# Designing a nanobody against a RusA family endodeoxyribonuclease

The target is a RusA family crossover junction endodeoxyribonuclease from Paenibacillaceae.

Target sequence: MTEIYRFTIPSRPRPKGRPRFGRNGRAYTPADTLKYEKLIRETAEASGVTPLESNDIHFAVNVYFRNKTHGDVDNYVKIAQDALNKVAYNDDKQIKHIEGHLYYDADERMEIVISA

Starting nanobody sequence: EVQLLESGGGEVQPGGSLRLSCAASGFTTDRYASSWYRQAPGKQREWVSVIVTSGTTDYAESVKGRFTISRDNAKNTLYLQMSSLRAEDTAVYYCAKIVFSVFGGRITQERYWGQGTLVTVKP

Predicted starting complex, target first:
Amino acid sequence: MTEIYRFTIPSRPRPKGRPRFGRNGRAYTPADTLKYEKLIRETAEASGVTPLESNDIHFAVNVYFRNKTHGDVDNYVKIAQDALNKVAYNDDKQIKHIEGHLYYDADERMEIVISA
Amino acid sequence: EVQLLESGGGEVQPGGSLRLSCAASGFTTDRYASSWYRQAPGKQREWVSVIVTSGTTDYAESVKGRFTISRDNAKNTLYLQMSSLRAEDTAVYYCAKIVFSVFGGRITQERYWGQGTLVTVKP
């Protein structure tokens, strides 16, 4: 596997949340989830990321938190994968290997590493 | 050579306001994000805010609603407008630029730091 992209979103990671229901019964996606997906996409685009043609993509996400108030690591992988669809690959079936790592650091950030 | 120079720090009463500035020079690419960090005495440097090329911003929970990051691209200057200041905001504030680089056929990032400007909120 050769590393192709490595870039960091320099803000506190947000996980992919399940749709929530308000007191009016309507389903909605949390605003923080939507904003962070946009931030991931825009950071990748500003970095020059373009869709990879490989069908054997290795997708790794490292998340850094100042304390233990975070969500589960797999939900950070999910938000990154969803945000990068049509940015780093055209079909998430191209991803054959997934890694998620969680660390503690006051410099809260999400690092994405894509290899093919 | 790349340089980042913060200014605008000083002493302020609780509830007061300050505007920090960060002048950038020597950068040869427009592919970057700009951020503010702070370091209180005896603590690790912590992330405060970011603005990316598109203009999208984000903030640490401790400063949301009180701080506003902005930039003036014509002046190559980053700003942090701070209001409703509290004693716990006392810190050295650093600006940073996160530059995207192509190296060996891959895209990576480098983070460049300013020297810092001290903000003291009196008890």
């Amino acid at each position: 596997m050769t590393e192709i992209y490595r870039f960091t979103i320099p803000s506190r990671p947000r996980p992919k949340g399940r749709p929530r229901f308000g007191r009016n019964g309507r389903a909605y996606t949390p605003a923080d989830t939507l904003k962070y997906e946009k931030l991931i996409r825009e950071t990748a685009e500003a970095s020059g990321v373009t869709p990879l043609e490989s069908n054997d993509i290795h997708f790794a996400v490292n998340v850094y938190f100042r304390n233990k108030t975070h969500g589960d690591v797999d939900n950070y992988v999910k938000i990154a994968q969803d945000a990068l669809n049509k940015v780093a690959y055209n079909d998430d079936k191209q991803i054959k290997h997934i890694e998620g790592h969680l660390y503690y650091d006051a410099d809260e950030r999400m690092e994405i590493v894509i290899s093919a | 050579e790349v340089q980042l120079l913060e200014s605008g720090g000083g002493e302020v009463q609780p509830g007061g306001s300050l505007r920090l500035s960060c002048a950038a020079s020597g950068f040869t690419t427009d592919r970057y994000a700009s951020s503010w960090y702070r370091q209180a005495p005896g603590k690790q440097r912590e992330w405060v805010s970011v603005i990316v090329t598109s203009g999208t911003t984000d903030y640490a929970e401790s400063v949301k609603g009180r701080f506003t990051i902005s930039r003036d691209n014509a002046k190559n200057t980053l700003y942090l407008q701070m209001s409703s200041l509290r004693a716990e905001d006392t810190a050295v504030y650093y600006c940073a630029k996160i530059v995207f680089s192509v190296f060996g056929g891959r895209i990576t990032q480098e983070r460049y730091w300013g020297q810092g400007t001290l903000v003291t909120v009196k008890p």

All structures and binding outcomes here are computed predictions, and none has been measured.

## 1. Phe103 to Arg

Swapping Phe103 to Arg in the binder's CDR3 is predicted to improve binding, and this variant becomes the running best. Neither side chain keeps steady contact with the target, so contacts do not explain the gain. A charged residue may simply suit this loop position better than a hydrophobic ring.

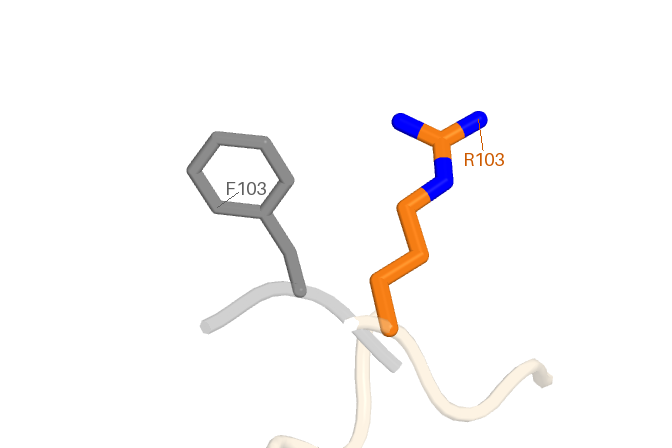
Binder Phe103 to Arg, with the old side chain gray and the new one orange; target residues, blue in close-ups, are too distant to appear here. The close-ups each come from a single predicted structure, whose polar contacts are dashed; the text goes by what most predictions agree on, which may be fewer bonds.

## 2. Phe100 to Gln

Changing Phe100 to Gln in CDR3 gives a variant far inferior by the score to the running best. The ring rests against Thr43, Ala46 and Ser47 on a target helix, whereas the Gln variant has no reliable placement. A polar amide probably cannot replace that broad nonpolar face.

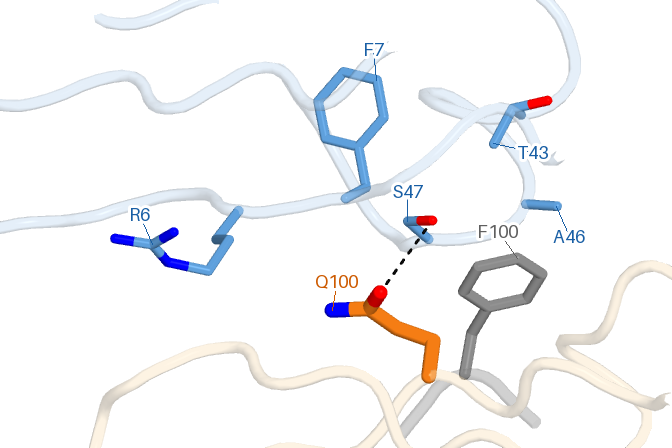
Binder Phe100 to Gln, beside target Phe7, Thr43, Ala46 and Ser47.

## 3. Gln109 to Lys

The CDR3 swap Gln109 to Lys is predicted to impair binding greatly. Gln lies against target Phe7 and Thr8 and hydrogen bonds to the Thr8 backbone. With Lys the pose is uncertain, perhaps because a longer, positively charged side chain fits poorly against this strand.

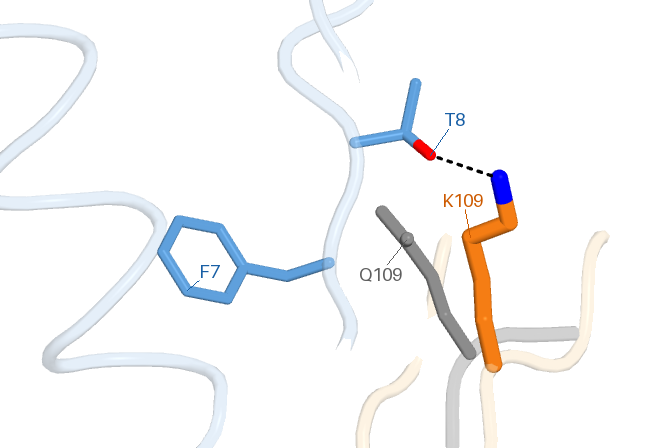
Binder Gln109 to Lys, beside target Phe7 and Thr8.

## 4. Ile107 to Glu

With Ile107 to Glu in CDR3, the variant is far inferior by the score. Ile nestles among target Tyr5, Ser47, Gly48 and Val49, while the Glu variant cannot be placed with confidence. Burying a carboxylate in this uncharged niche would probably cost hydration with little in return.

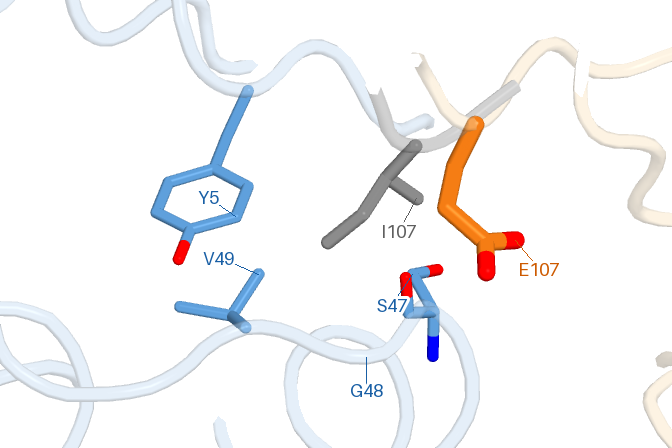
Binder Ile107 to Glu, among target Tyr5, Ser47, Gly48 and Val49.

## 5. Ser35 to His, Arg106 to Met and Gln109 to Leu

Combining Ser35 to His in CDR1 with Arg106 to Met and Gln109 to Leu in CDR3 is predicted to impair binding severely. Beforehand, Ser35 only grazes target Pro10, as Arg106 does target Glu3; afterward, no dependable pose emerges. Leu cannot make the side-chain hydrogen bond to target Thr8, a plausible cost, but no swap is isolated.

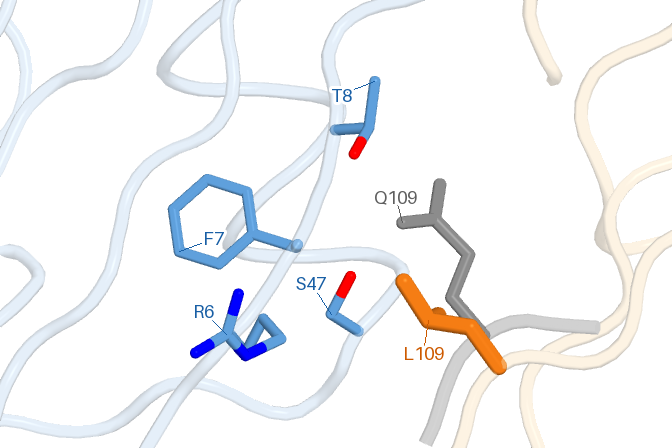
Binder Gln109 to Leu, overlaid on the earlier pose, with target Arg6, Phe7, Thr8 and Ser47.

## 6. Val52 to His

Val52 to His, in CDR2, is far inferior by the score. Val makes a compact hydrophobic contact with target Leu39, and His leaves the complex unresolved. The larger, more polar ring may not fit against the helix.

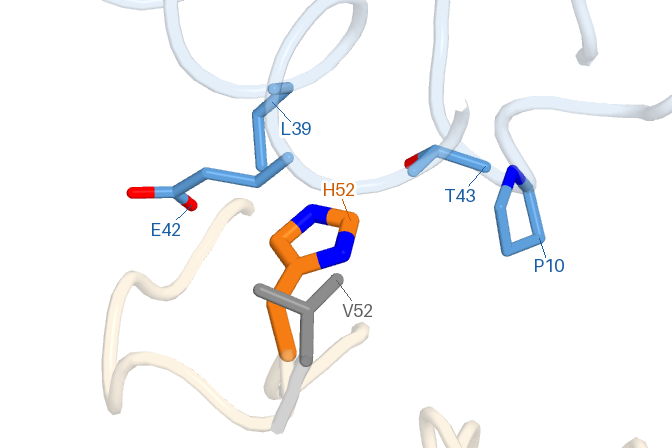
Binder Val52 to His, overlaid on the earlier pose, with target Pro10, Leu39, Glu42 and Thr43.

## 7. Phe100 to Leu

Swapping Phe100 to Leu in CDR3 is predicted to impair binding sharply. Leu is still hydrophobic, yet the fit against target Thr43, Ala46 and Ser47 gives way to an uncertain pose. Together with the Gln variant, this suggests that the ring's size and flat shape matter.

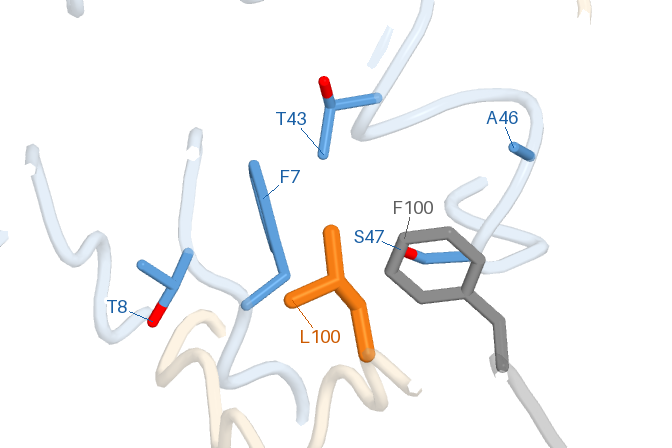
Binder Phe100 to Leu, overlaid on the earlier pose, with target Phe7, Thr43, Ala46 and Ser47.

## 8. Val52 to Tyr

The CDR2 variant Val52 to Tyr is far inferior by the score. Where Val meets target Leu39, Tyr yields no trustworthy arrangement. Both rings tried here fare badly, which points to limited room.

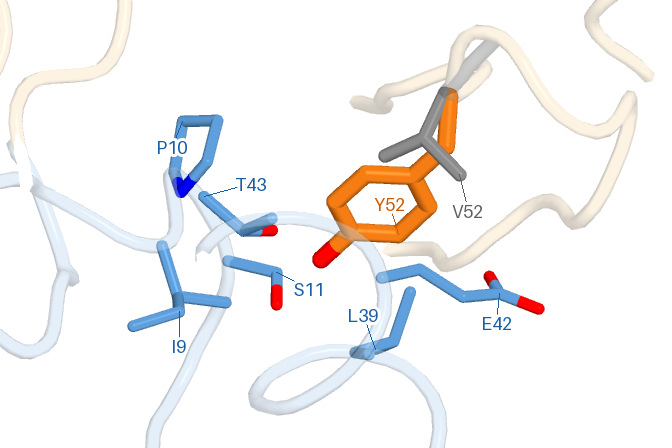
Binder Val52 to Tyr, overlaid on the earlier pose, with target Pro10, Leu39, Glu42 and Thr43.

## 9. Ser54 to Thr

Changing Ser54 to Thr in CDR2 is predicted to impair binding. Ser hydrogen bonds to target Glu42. Thr keeps a hydroxyl, but its pose is uncertain; the added methyl may hinder the geometry that bond needs.

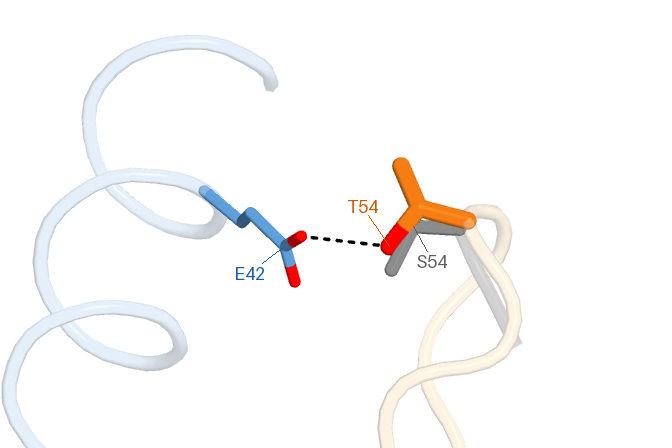
Binder Ser54 to Thr, beside target Glu42.

## 10. Ser35 to Gly

Ser35 to Gly in CDR1 leaves the variant far inferior by the score. Ser only brushes target Pro10, which hardly explains why the Gly variant lacks a reliable pose. Glycine's flexibility might loosen the nanobody's own structure.

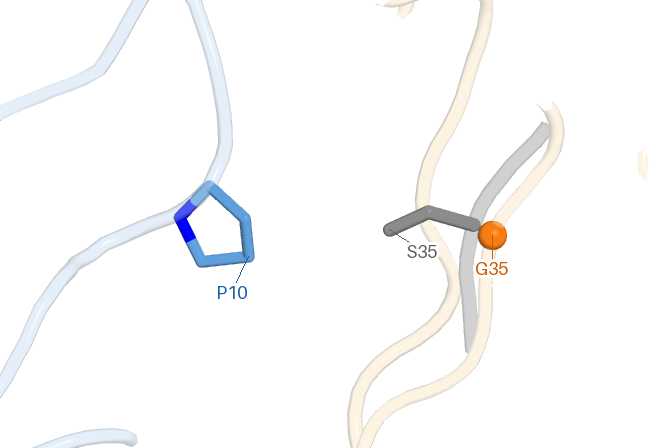
Binder Ser35 to Gly, overlaid on the earlier pose, near target Pro10.

## 11. Ala33 to Gly, Phe100 to Lys and Ile107 to Leu

Together, Ala33 to Gly in CDR1 and Phe100 to Lys and Ile107 to Leu in CDR3 are predicted to impair binding greatly. In the running best, Ala33 just reaches target Pro10, Phe100 covers the target helix, and Ile107 sits by target Tyr5. The variant has no convincing placement. Removing the ring is a likely contributor, given the single swaps there, though the other changes may add to the loss.

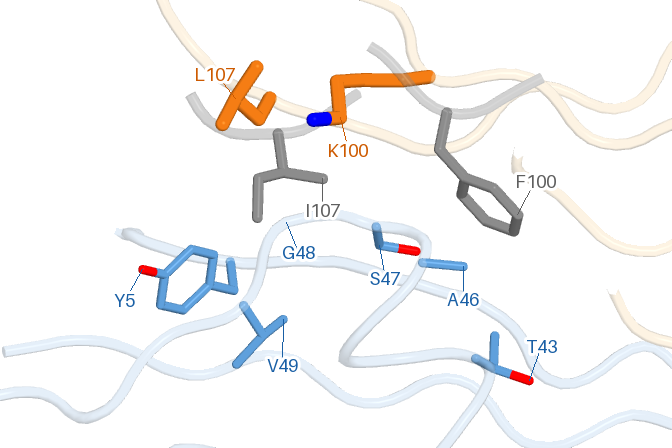
Binder Ile107 to Leu and Phe100 to Lys, with target Tyr5, Thr43, Ala46, Ser47 and Val49.

## 12. Ala33 to Val

The CDR1 variant Ala33 to Val is far superior by the score and becomes the running best, retaining Arg103. Ala scarcely reaches target Pro10, whereas Val sits against its ring, probably filling a small hydrophobic gap.

Other contacts adjust too. Binder Ser54, Ile98 and Phe100 gain packing against target Glu42, Thr8 and Phe7, respectively, while binder Phe100 and Gln109 lose it against target Ala46 and Thr8.

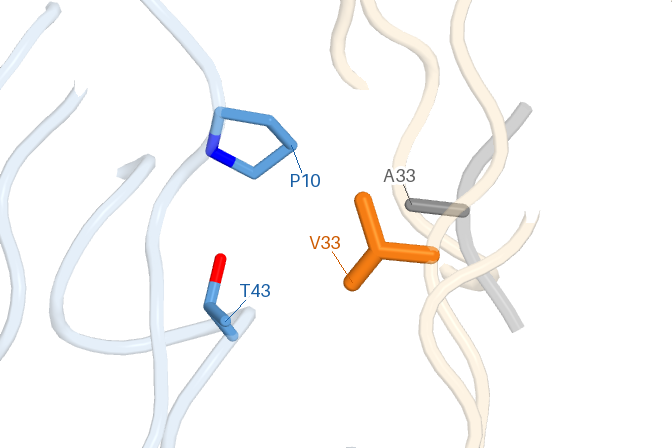
Binder Ala33 to Val, beside target Pro10 and Thr43.

## 13. Thr29 to Ser, Ser34 to Asp and Ile107 to Val

Thr29 to Ser and Ser34 to Asp in CDR1, with Ile107 to Val in CDR3, are predicted to improve binding, and all three pass into the running best. Neither CDR1 position steadily touches the target before or after. Val107 keeps the backbone hydrogen bonds to target Ile4 and Arg6 and still meets target Tyr5, Ser47 and Val49, though no longer Gly48.

Binder Arg31 now contacts that glycine, binder Ser35 settles against target Pro10, and binder Asp58 loses its packing and salt bridge with target Lys35. The niche appears to accept a smaller branched side chain, but no single swap can be credited.

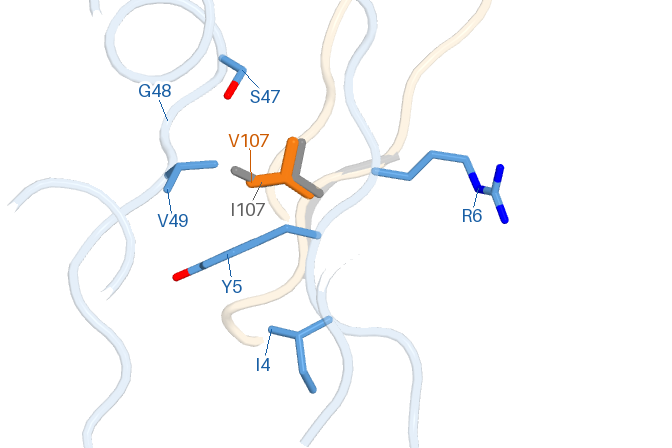
Binder Ile107 to Val, among target Ile4, Tyr5, Arg6, Ser47, Gly48 and Val49.

## 14. Ser54 to His, Gly105 to Trp and Val107 to Met

A variant with Ser54 to His in CDR2, plus Gly105 to Trp and Val107 to Met in CDR3, is inferior by the score to the running best. His54 spreads over target Glu42, Glu45 and Ala46 but gives up the hydrogen bond to Glu42. Trp105, like Gly, only skims the target. Met107 loses the backbone bond to target Arg6 and the contact with target Val49.

Elsewhere the changes are mixed: for example, binder Asp58 gains a salt bridge to target Arg14, while binder Tyr37 loses a hydrogen bond to target Asp107. The added bulk seems not to repay the lost bonds, although the swaps cannot be separated.

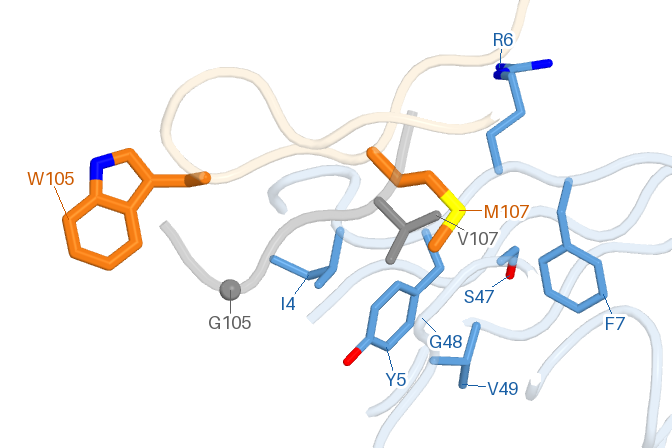
Binder Val107 to Met and Gly105 to Trp, with target Ile4, Tyr5, Arg6, Ser47 and Val49.

## 15. Arg31 to Glu, Phe100 to Thr and Arg111 to Gly

Swapping Arg31 to Glu in CDR1, along with Phe100 to Thr and Arg111 to Gly in CDR3, is predicted to impair binding severely. Arg31 lies against target Ala46 and Gly48, and Phe100 against target Phe7 and Ser47. Binder Arg111 forms a salt bridge with target Asp107, although it is also near the like charge of target Arg109. With all three replaced the pose is doubtful, and lost packing, lost charge pairing or both could be responsible.

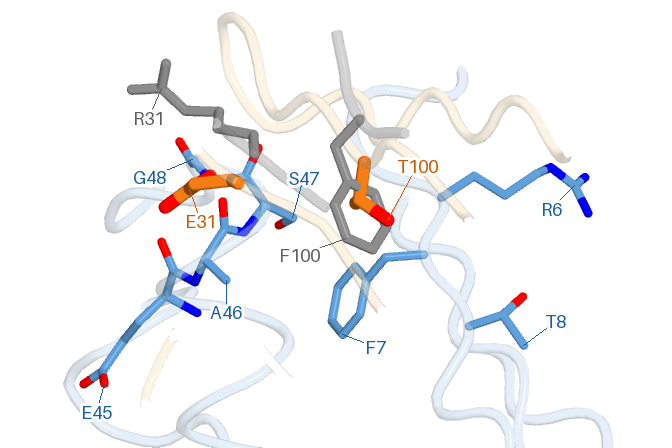
Binder Arg31 to Glu and Phe100 to Thr, overlaid on the earlier pose, with target Phe7, Ala46, Ser47 and Gly48.

## 16. Tyr32 to Met, Ser54 to Asn and Gln109 to His

The combination of Tyr32 to Met in CDR1, Ser54 to Asn in CDR2 and Gln109 to His in CDR3 is far inferior by the score. The nanobody shifts on the target. Met32 loses a faint contact with target Ala46, and Asn54 no longer holds target Glu42. Gln109 lies along target Arg6 and Phe7 and hydrogen bonds to target Thr8 and Glu111, whereas His109 meets target Leu39 instead.

Framework contacts with target Ala106 and Asp107 are also lost. The original polar bonds may help set the binder's orientation, but no swap is tested alone.

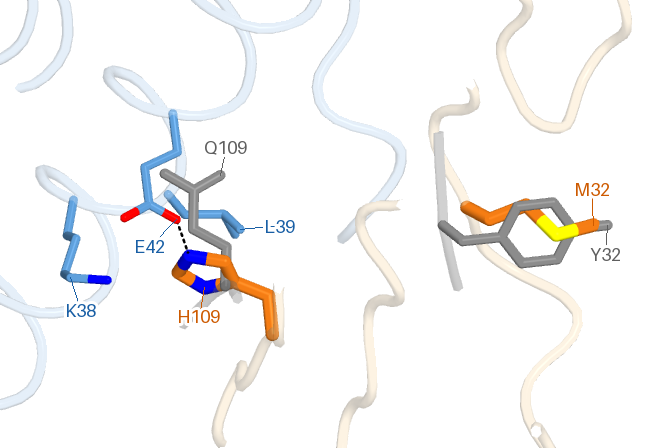
Binder Gln109 to His and Tyr32 to Met, with the old binder overlaid on the new pose, near target Lys38, Leu39 and Glu42.

## 17. Gln109 to Glu

Gln109 to Glu in CDR3 is about level by the score, and the running best keeps Gln. Glu has nearly the same shape and preserves the contact with target Phe7 and the hydrogen bonds to target Thr8. Its packing moves from target Arg6 to Thr8, and the bond to target Glu111 becomes a meeting of like charges.

Binder Asp58 also gains contact with target Leu39, while binder Thr57 loses its backbone bond to target Lys35. Keeping the shape and the Thr8 bonds may be why Glu is tolerated where Lys is not.

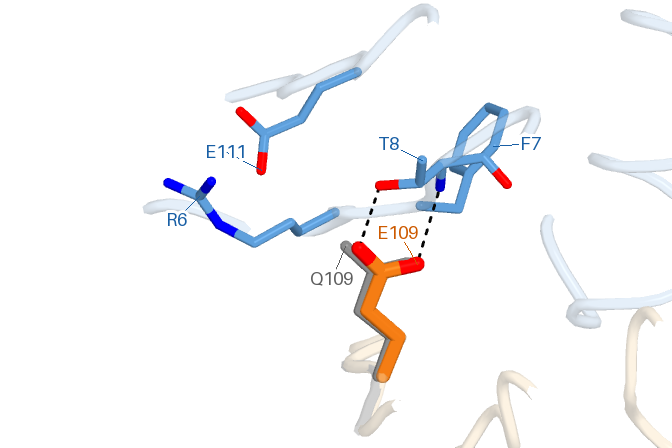
Binder Gln109 to Glu, beside target Arg6, Phe7, Thr8 and Glu111.

## The overall best design

Variant 13 is the overall best, far superior by the score to the start, and its predicted interface is confident. It carries Thr29 to Ser, Ala33 to Val, Ser34 to Asp, Phe103 to Arg and Ile107 to Val.

Final nanobody sequence: EVQLLESGGGEVQPGGSLRLSCAASGFTSDRYVDSWYRQAPGKQREWVSVIVTSGTTDYAESVKGRFTISRDNAKNTLYLQMSSLRAEDTAVYYCAKIVFSVRGGRVTQERYWGQGTLVTVKP

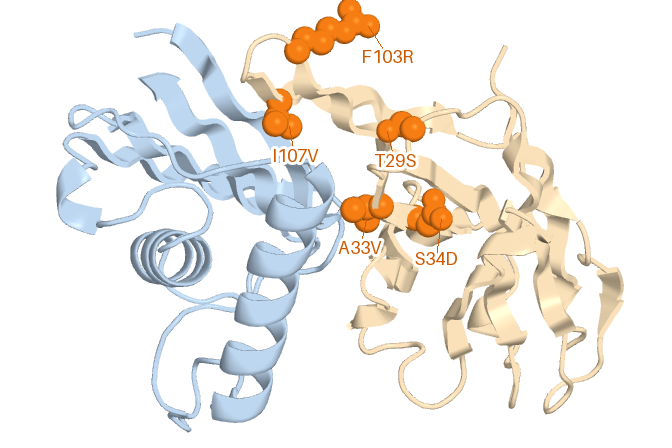
The final complex, with the target pale blue, the binder pale orange and side chains that differ from the start as orange spheres.

## What this target wants from a binder

The predictions favor closely fitted nonpolar side chains. These are Val at binder position 33 against target Pro10, Val at 52 against target Leu39, Phe at 100 between target Phe7 and Ser47, and Val or Ile at 107 beside target Tyr5, where the binder's backbone also pairs with the target strand.

Around these, they favor a small hydroxyl at binder position 54 for target Glu42, Gln or Glu at 109 for target Thr8, and Ser at 35. Arg is preferred to Phe at 103, despite making no steady contact. Binder Tyr37, Glu46, Trp47 and Arg111 also support the modelled interface, though none is swapped alone.

The predictions argue against rings at binder position 52, smaller nonaromatic residues at 100, a negative charge at 107, Lys at 109, Gly at 35 and even Thr at 54. They favor added bulk where it appears to fill a gap, as at position 33, while leaving the surrounding hydrogen bonds intact.